Designing a nanobody against a Rhodococcus DUF1579 protein

The surface this nanobody covered was mostly beta strand, rich in valines, methionines and tryptophans and bordered by loops dotted with aspartates. It belonged to a DUF1579 domain-containing protein from an unclassified Rhodococcus. Every structure and outcome here was computed, with binding judged from predicted complexes and nothing measured.

Target sequence, possibly one domain of the protein: MNALGPLLPILGTWNTNGRVVGDGVTVVGTDTYRRLPGESWIAHDVDVVMGTDHVVAHELIGGEHSSGGWAMYAFDSAAQPTLMRLTLQDDATLLLEGDGVRSRLDLRAGTGRMRAEWERVDDGAWAPWMTLTFDRIV

Starting nanobody: EVQLVESGGGLVQAGGSLRLSCAASGSTVSGVSVGWYRQAPGKQRVVVASINRDGIITYSNSVKGRFTISRDNAKNTVYLQMNSLKPEDTAVYYCWLLRSLKFLYWGQGTQVTVSS

The two are predicted to dock like this:
């Protein structure tokens, strides 16, 4: 069981702004991270508009991934949650990866700011797909 | 594993019509966001039409009134009806499916060529 200590800087509610690489589709809304009772899990709620598409997602981050690091379970309209692996790359960068996508989250992209660089597998190679900036509200 | 297979492309004269199909497996097409984008030679991909998870449909200005997106949940298939086609519509058309902000899938694409 991994301690949540390295993840505590992500806690809070964040204004989300970003773009899909290439076509410039915008991503605007909020991301909220809060501790669950029992202190082993963080709930992550996504509430954004991507272009004109309203995206709401619920994720749990914590526990232990079988390959090391923390687990992230995404709960959406699929019958089974999608499992991703979250690891600490250094003292300021988290890597989330699985299911053909990955994100590097820079926890210190500025005062009260995080930045995510998302990539996805395209024709057997990693390609940039979206960039998000998170500005803390609370 | 989510897979999307596009079909229905081809060569058509300006003013004509085509119906594209996107058969999905590994995910339902209901309760998710689905849509179409296209990529013309040497150009960046452009979103054409979408149906969000709440069933709200959106079109780009360039296709509004000419294209109709739909989905058939029983057949697990997404459609794009393309009417009044113009040479500018020439592109590879890709179906996409987004389960959340991060789980985006698309297929191999189907070529649409509109001759003048």
């Amino acid at each position: 069981m991994n301690a949540l200590g390295p993840l505590l800087p992500i806690l809070g509610t964040w204004n989300t702004n970003g773009r899909v690489v290439g076509d410039g589709v915008t991503v605007v809304g909020t991301d909220t991270y809060r501790r669950l009772p029992g202190e082993s899990w963080i709930a992550h709620d996504v509430d954004v508009v991507m272009g004109t598409d309203h995206v709401v997602a619920h994720e749990l981050i914590g526990g232990e991934h079988s390959s090391g690091g923390w687990a992230m379970y995404a709960f959406d309209s699929a019958a089974q949650p999608t499992l991703m692996r979250l690891t600490l790359q250094d003292d300021a960068t988290l890597l989330l990866e699985g299911d053909g996508v990955r994100s590097r989250l820079d926890l210190r992209a500025g005062t009260g700011r995080m930045r995510a660089e998302w990539e996805r597998v395209d024709d057997g190679a990693w390609a940039p797909w979206m960039t998000l900036t998170f500005d803390r509200i609370v | 594993e989510v897979q999307l297979v596009e079909s229905g492309g081809g060569l058509v004269q300006a003013g004509g019509s085509l119906r594209l199909s996107c058969a999905a497996s590994g995910s339902t097409v209901s309760g998710v966001s689905v849509g179409w984008y296209r990529q013309a030679p040497g150009k960046q991909r452009v979103v054409v039409a979408s149906i969000n998870r709440d069933g709200i449909i959106t079109y780009s200005n360039s296709v509004k009134g000419r294209f109709t997106i739909s989905r058939d949940n029983a057949k697990n298939t997404v459609y794009l009806q393309m009417n009044s086609l113009k040479p500018e519509d020439t592109a590879v058309y890709y179906c996409w499916l987004l389960r959340s902000l991060k789980f985006l899938y698309w297929g191999q694409g189907t070529q649409v060529t509109v001759s003048s």

Numbering is sequential along each chain, not by an antibody scheme. At the start, the binder's CDR3 loop made most of the contacts, while CDR1 touched the target's Ser77 and Asp53, and CDR2 also met Asp53. Each round edited the working design, meaning the best so far.

Round 1. F103Y, in CDR3, ranked worse. The binder's Phe103 had rested against the target's Ala74, Thr82, Met84, Asp99 and Val101. Tyrosine adds only a hydroxyl, which may have been awkward in that largely nonpolar spot, though the variant had no reliable pose to confirm this.

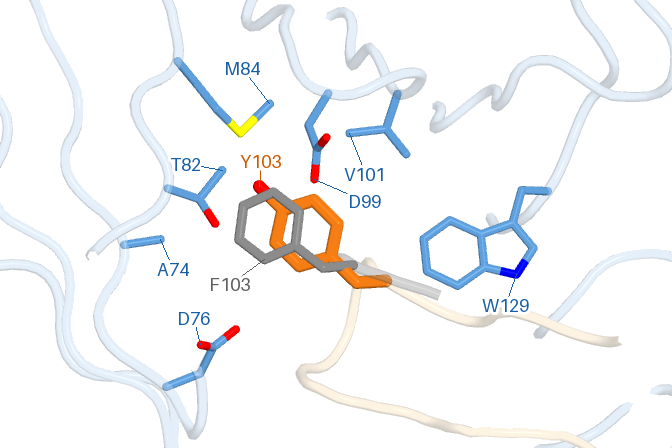
F103Y near target Thr82, Met84 and Val101, with the old side chain gray, the new one orange and target residues blue. Only one of the repeated predictions is pictured each time, with dashes for its possible hydrogen bonds; the text follows the consensus of the predictions, so the two can differ.

Round 2. With R99N and L101N, both in CDR3, predicted affinity fell. The binder's Arg99 had formed a salt bridge with target Asp76 and a hydrogen bond with Thr82, while Leu101 lay on target Val27, Val48, Met50 and Met130. Short, neutral asparagine offers neither the charge nor the greasy surface. The variant could not be placed confidently, and either edit could have been responsible.

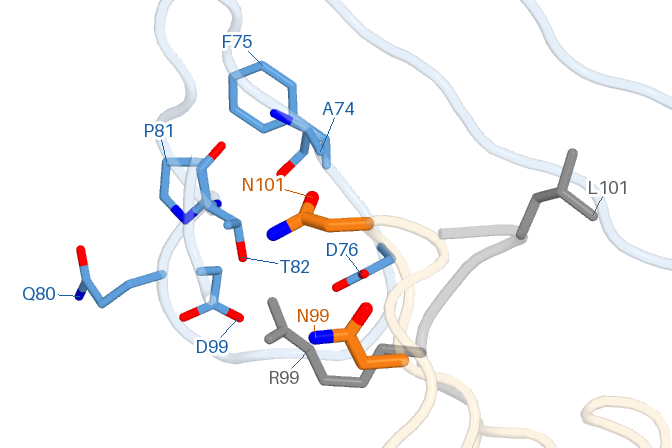
R99N and L101N overlaid on the earlier pose, with target Asp76 and Thr82.

Round 3. The CDR3 edits S100T and L104Y left the ranking about the same and were not kept. The binder's Thr100 packed against target Ala57 and Asp76, which serine had only grazed. Tyr104 preserved leucine's backbone hydrogen bond to target Arg120 and its contact with Trp129. Nearby, the binder's Arg99 gained target Ala78 while Phe103 lost Val101, suggesting an even trade.

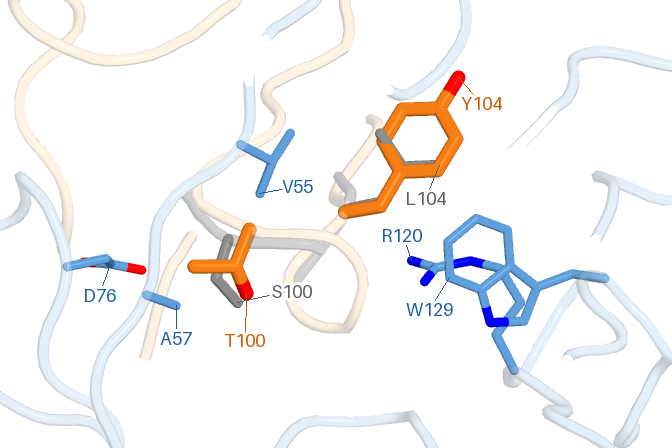
S100T and L104Y with target Ala57, Asp76, Arg120 and Trp129.

Round 4. K102I, in CDR3, also made little difference to the ranking, so lysine stayed. The binder's Lys102 had paired with target Glu59 and leaned on Met72 and Trp118. Isoleucine cannot form that salt bridge but might suit the nonpolar neighbors. Its pose was uncertain, leaving the tie unexplained.

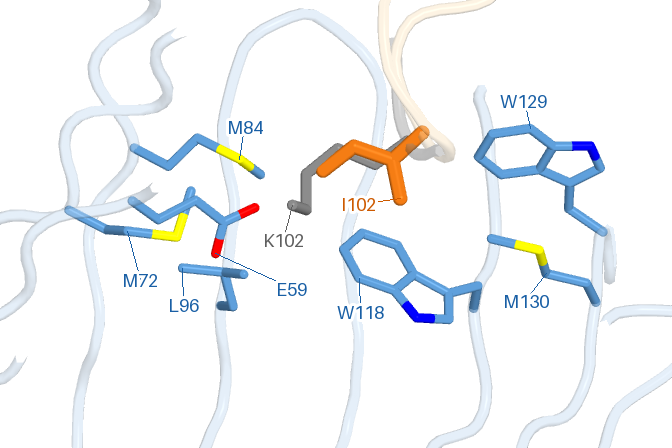
K102I among target Glu59, Met72 and Trp118.

Round 5. R53Y in CDR2 and S100I in CDR3 together made binding less likely, by the model. The binder's Arg53 had only brushed the target from Asp53 to Val56, and Ser100 was just as lightly engaged with Val55, Ala57 and Asp76. Both edits put less polar groups near aspartates, a possible cost, but no dependable pose emerged.

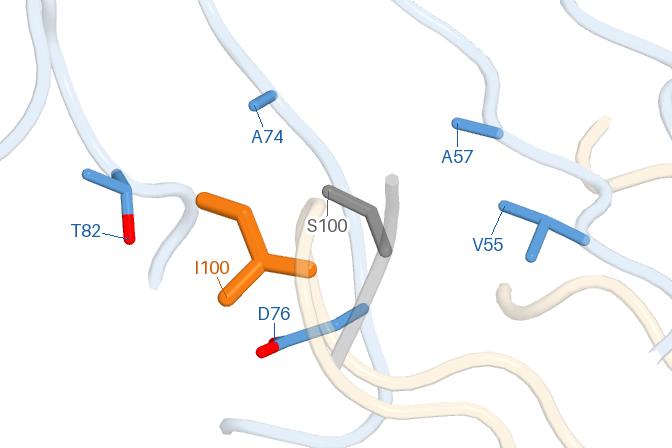
S100I beside target Val55, Ala57 and Asp76.

Round 6. R99N alone was predicted to bind more weakly. Although the variant's placement was unclear, this isolated one edit from round 2 and showed that it was enough to hurt. Arginine's reach and charge probably mattered for engaging target Asp76 and Thr82.

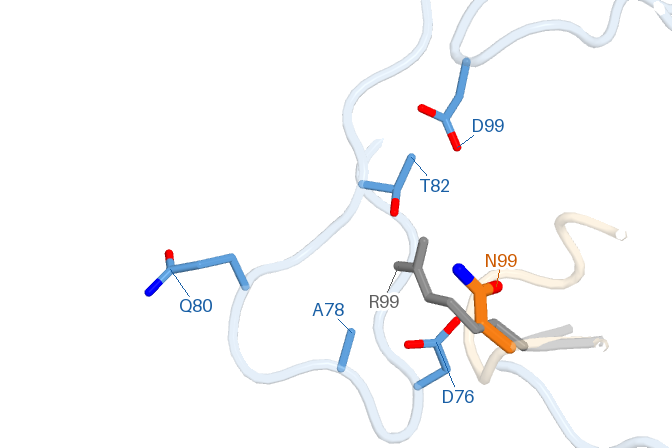
R99N overlaid on the earlier pose, near target Asp76 and Thr82.

Round 7. L101R raised predicted affinity and became the working design. Where leucine had made only nonpolar contacts, the binder's Arg101 formed a salt bridge with target Asp31 and packed against Val46, Met130 and Leu132. Arginine likely fitted because its long stem can cross hydrophobic residues and deliver a charge beyond them. Elsewhere, the binder's framework Arg45 gained a salt bridge to target Asp122, and its Arg53 settled against target Asp53.

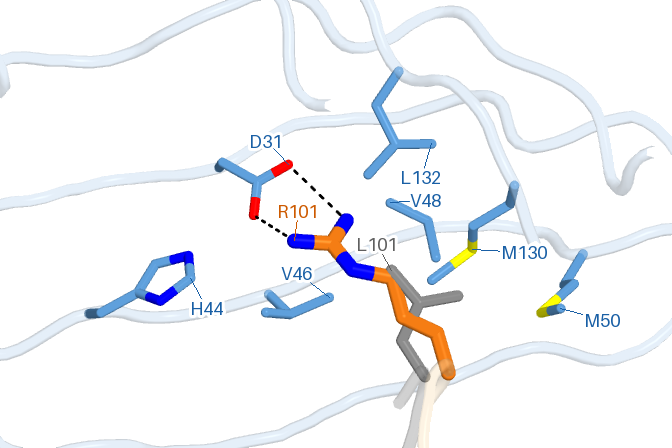
L101R with target Asp31, Val46, Met130 and Leu132.

Round 8. The pair R53W and R99K ranked far worse. By now the binder's Arg53 held target Asp53 through a salt bridge and a backbone hydrogen bond, and also touched His54 and Val55. Tryptophan removed that charge, while lysine at 99 stayed positive but lacked arginine's broad hydrogen-bonding tip for target Asp76 and Thr82. With no trustworthy pose, the two effects could not be separated.

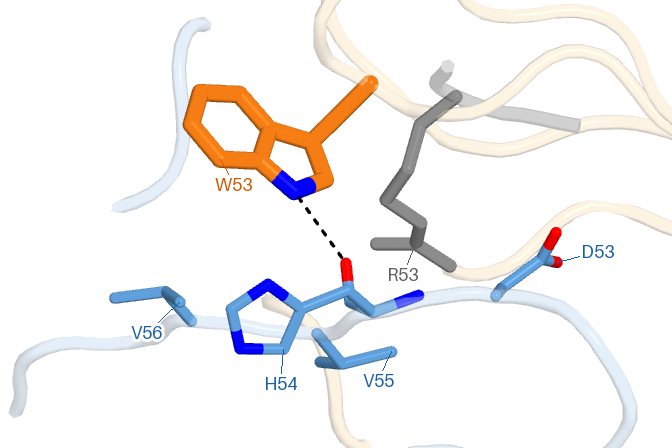
R53W beside target Asp53, His54 and Val55.

Round 9. After F103R, predicted affinity dropped sharply. The edit replaced a ring nestled among target Ala74, Thr82, Met84 and Val101 with a flexible, charged chain, and the model found no convincing pose despite the nearby target Asp99. Together with round 1, this suggested that the site preferred a wholly nonpolar ring.

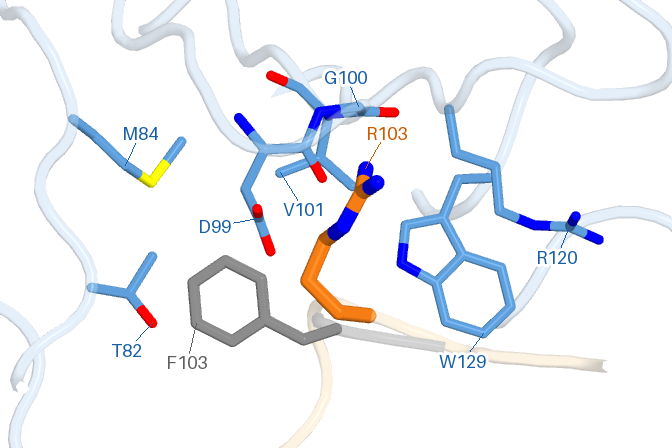
F103R overlaid on the earlier pose, with target Thr82, Met84, Asp99 and Val101.

Round 10. G31S in CDR1 and I56S in CDR2 ranked better, and both were carried forward. Neither binder position held a steady target contact just before or after the edits, and the binder's Arg45 lost its salt bridge to target Asp122. The contacts did not explain the gain.

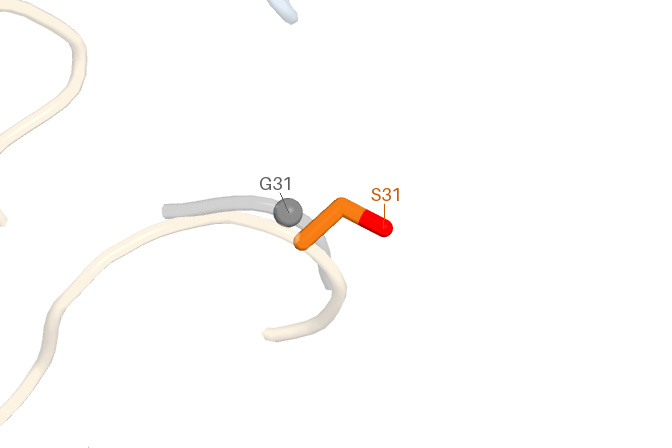
G31S, with no target residue close enough to be drawn.

Round 11. Combining R99N with the CDR3 edit L104E left the nanobody much less likely to bind, by the model. The first again removed the charge facing target Asp76. The second put an acid where leucine had packed on target Trp129, plausibly a poor match even with Arg120 close by. The pose was unresolved, and glutamate was never tried alone.

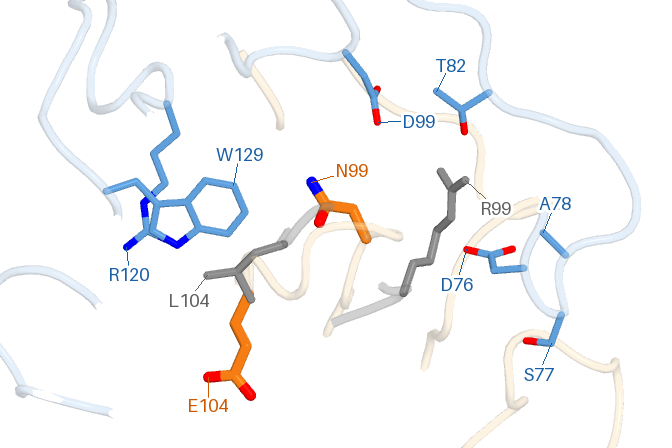
R99N and L104E with target Asp76, Thr82, Arg120 and Trp129.

Round 12. The variant with R101F and L104F was predicted to bind more weakly. The binder's Phe101 still found nonpolar partners in target Val46, Trp118 and Met130, but the salt bridge to Asp31 was gone. Phe104 packed on target Arg120 and Trp129 without the earlier backbone hydrogen bond. Packing apparently did not make up for the polar losses, whichever mattered more.

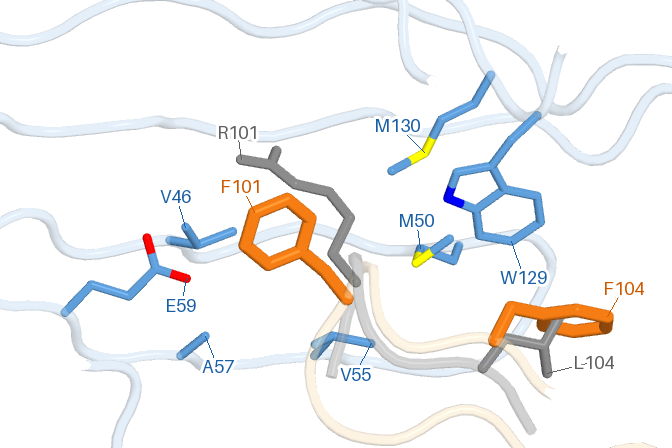
R101F and L104F near target Val46, Trp129 and Met130.

Round 13. R53K with the CDR3 edit Y105S ranked worse. The binder's Lys53 retained the backbone hydrogen bond to target Asp53 but lost arginine's salt bridge and packing, while Ser105 lost tyrosine's hydrogen bond to target Asp99. The binder's Leu98 also slipped off target Met50, and Phe103 off Asp99. The shorter side chains may have loosened both loops.

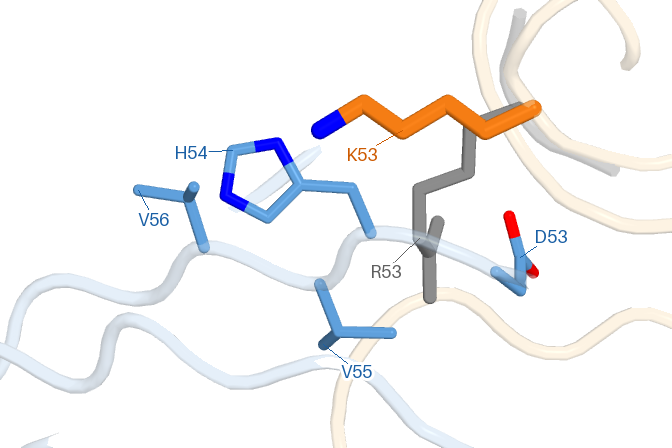
R53K alongside target Asp53, His54 and Val55.

Round 14. With V32P and S33A in CDR1, the nanobody was predicted to bind more tightly, and both edits were kept. The binder's Pro32 had no steady contact, and Ala33 packed on target Asp53 in place of serine's hydrogen bond. Just upstream, the binder's Val29 now touched target Ser77, and Ser30 bonded to it backbone to backbone. Proline may have shaped the loop favorably, though neither edit was tested alone. The gain came even as the binder's Phe103 lost target Ala74 and Met84, Arg53 lost Val55, and Glu1 approached the like-charged Asp99.

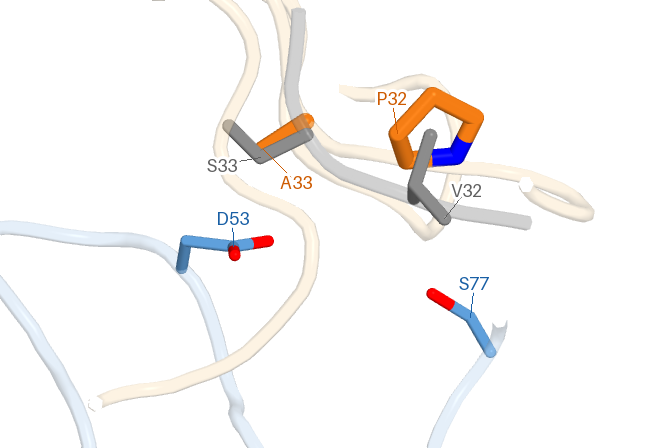
V32P and S33A with target Asp53 and Ser77.

Round 15. S100N and F103L brought a steep fall in predicted affinity and were discarded. The binder's Ser100 had been hydrogen bonded to target Asp76, and Phe103 had covered Thr82, Asp99 and Val101. Asparagine may have crowded the first site, or leucine underfilled the second, but the pose was too uncertain to tell.

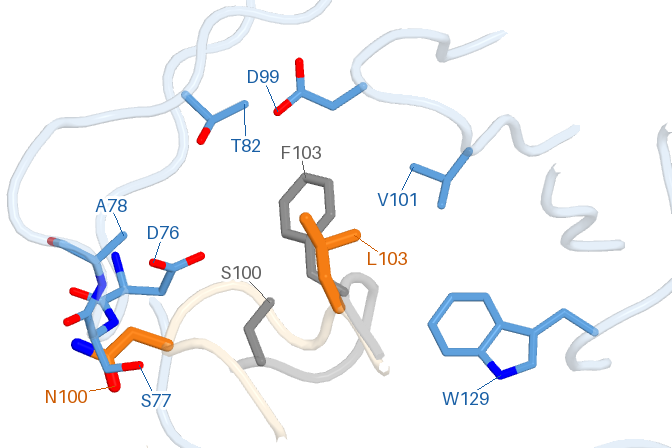
S100N and F103L overlaid on the earlier pose, with target Asp76, Thr82 and Val101.

The best design overall came from round 14 and carried G31S, V32P, S33A, I56S and L101R. It ranked far better than the start and had a confidently predicted interface.

Final nanobody: EVQLVESGGGLVQAGGSLRLSCAASGSTVSSPAVGWYRQAPGKQRVVVASINRDGSITYSNSVKGRFTISRDNAKNTVYLQMNSLKPEDTAVYYCWLLRSRKFLYWGQGTQVTVSS

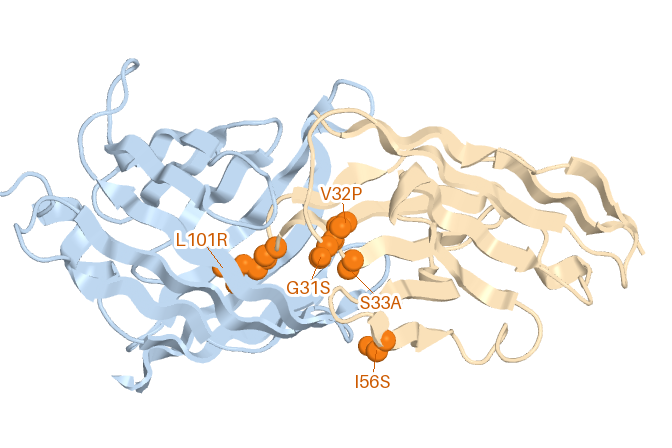
The final complex, with the target pale blue, the binder pale orange and the side chains that differ from the start as orange spheres.

Against this target, the predictions favor long positive side chains reaching acids across or beside a hydrophobic sheet. Single edits support the binder's Arg101 for target Asp31, Arg99 for Asp76 and Thr82, and Phe103 against Thr82 and Val101. Paired edits suggest keeping Arg53 for target Asp53, a small polar residue at 100, and leucine or tyrosine at 104, on target Trp129 with a backbone bond to Arg120. The binder's Lys102 pairs with target Glu59, though its charge seems less essential, and CDR1 adds backbone bonds to target Ser77 and Ala79. The predictions disfavor asparagine at binder position 99 and a hydroxyl or charge at 103. Less certainly, they warn against replacing the interface arginines with lysine or aromatic rings.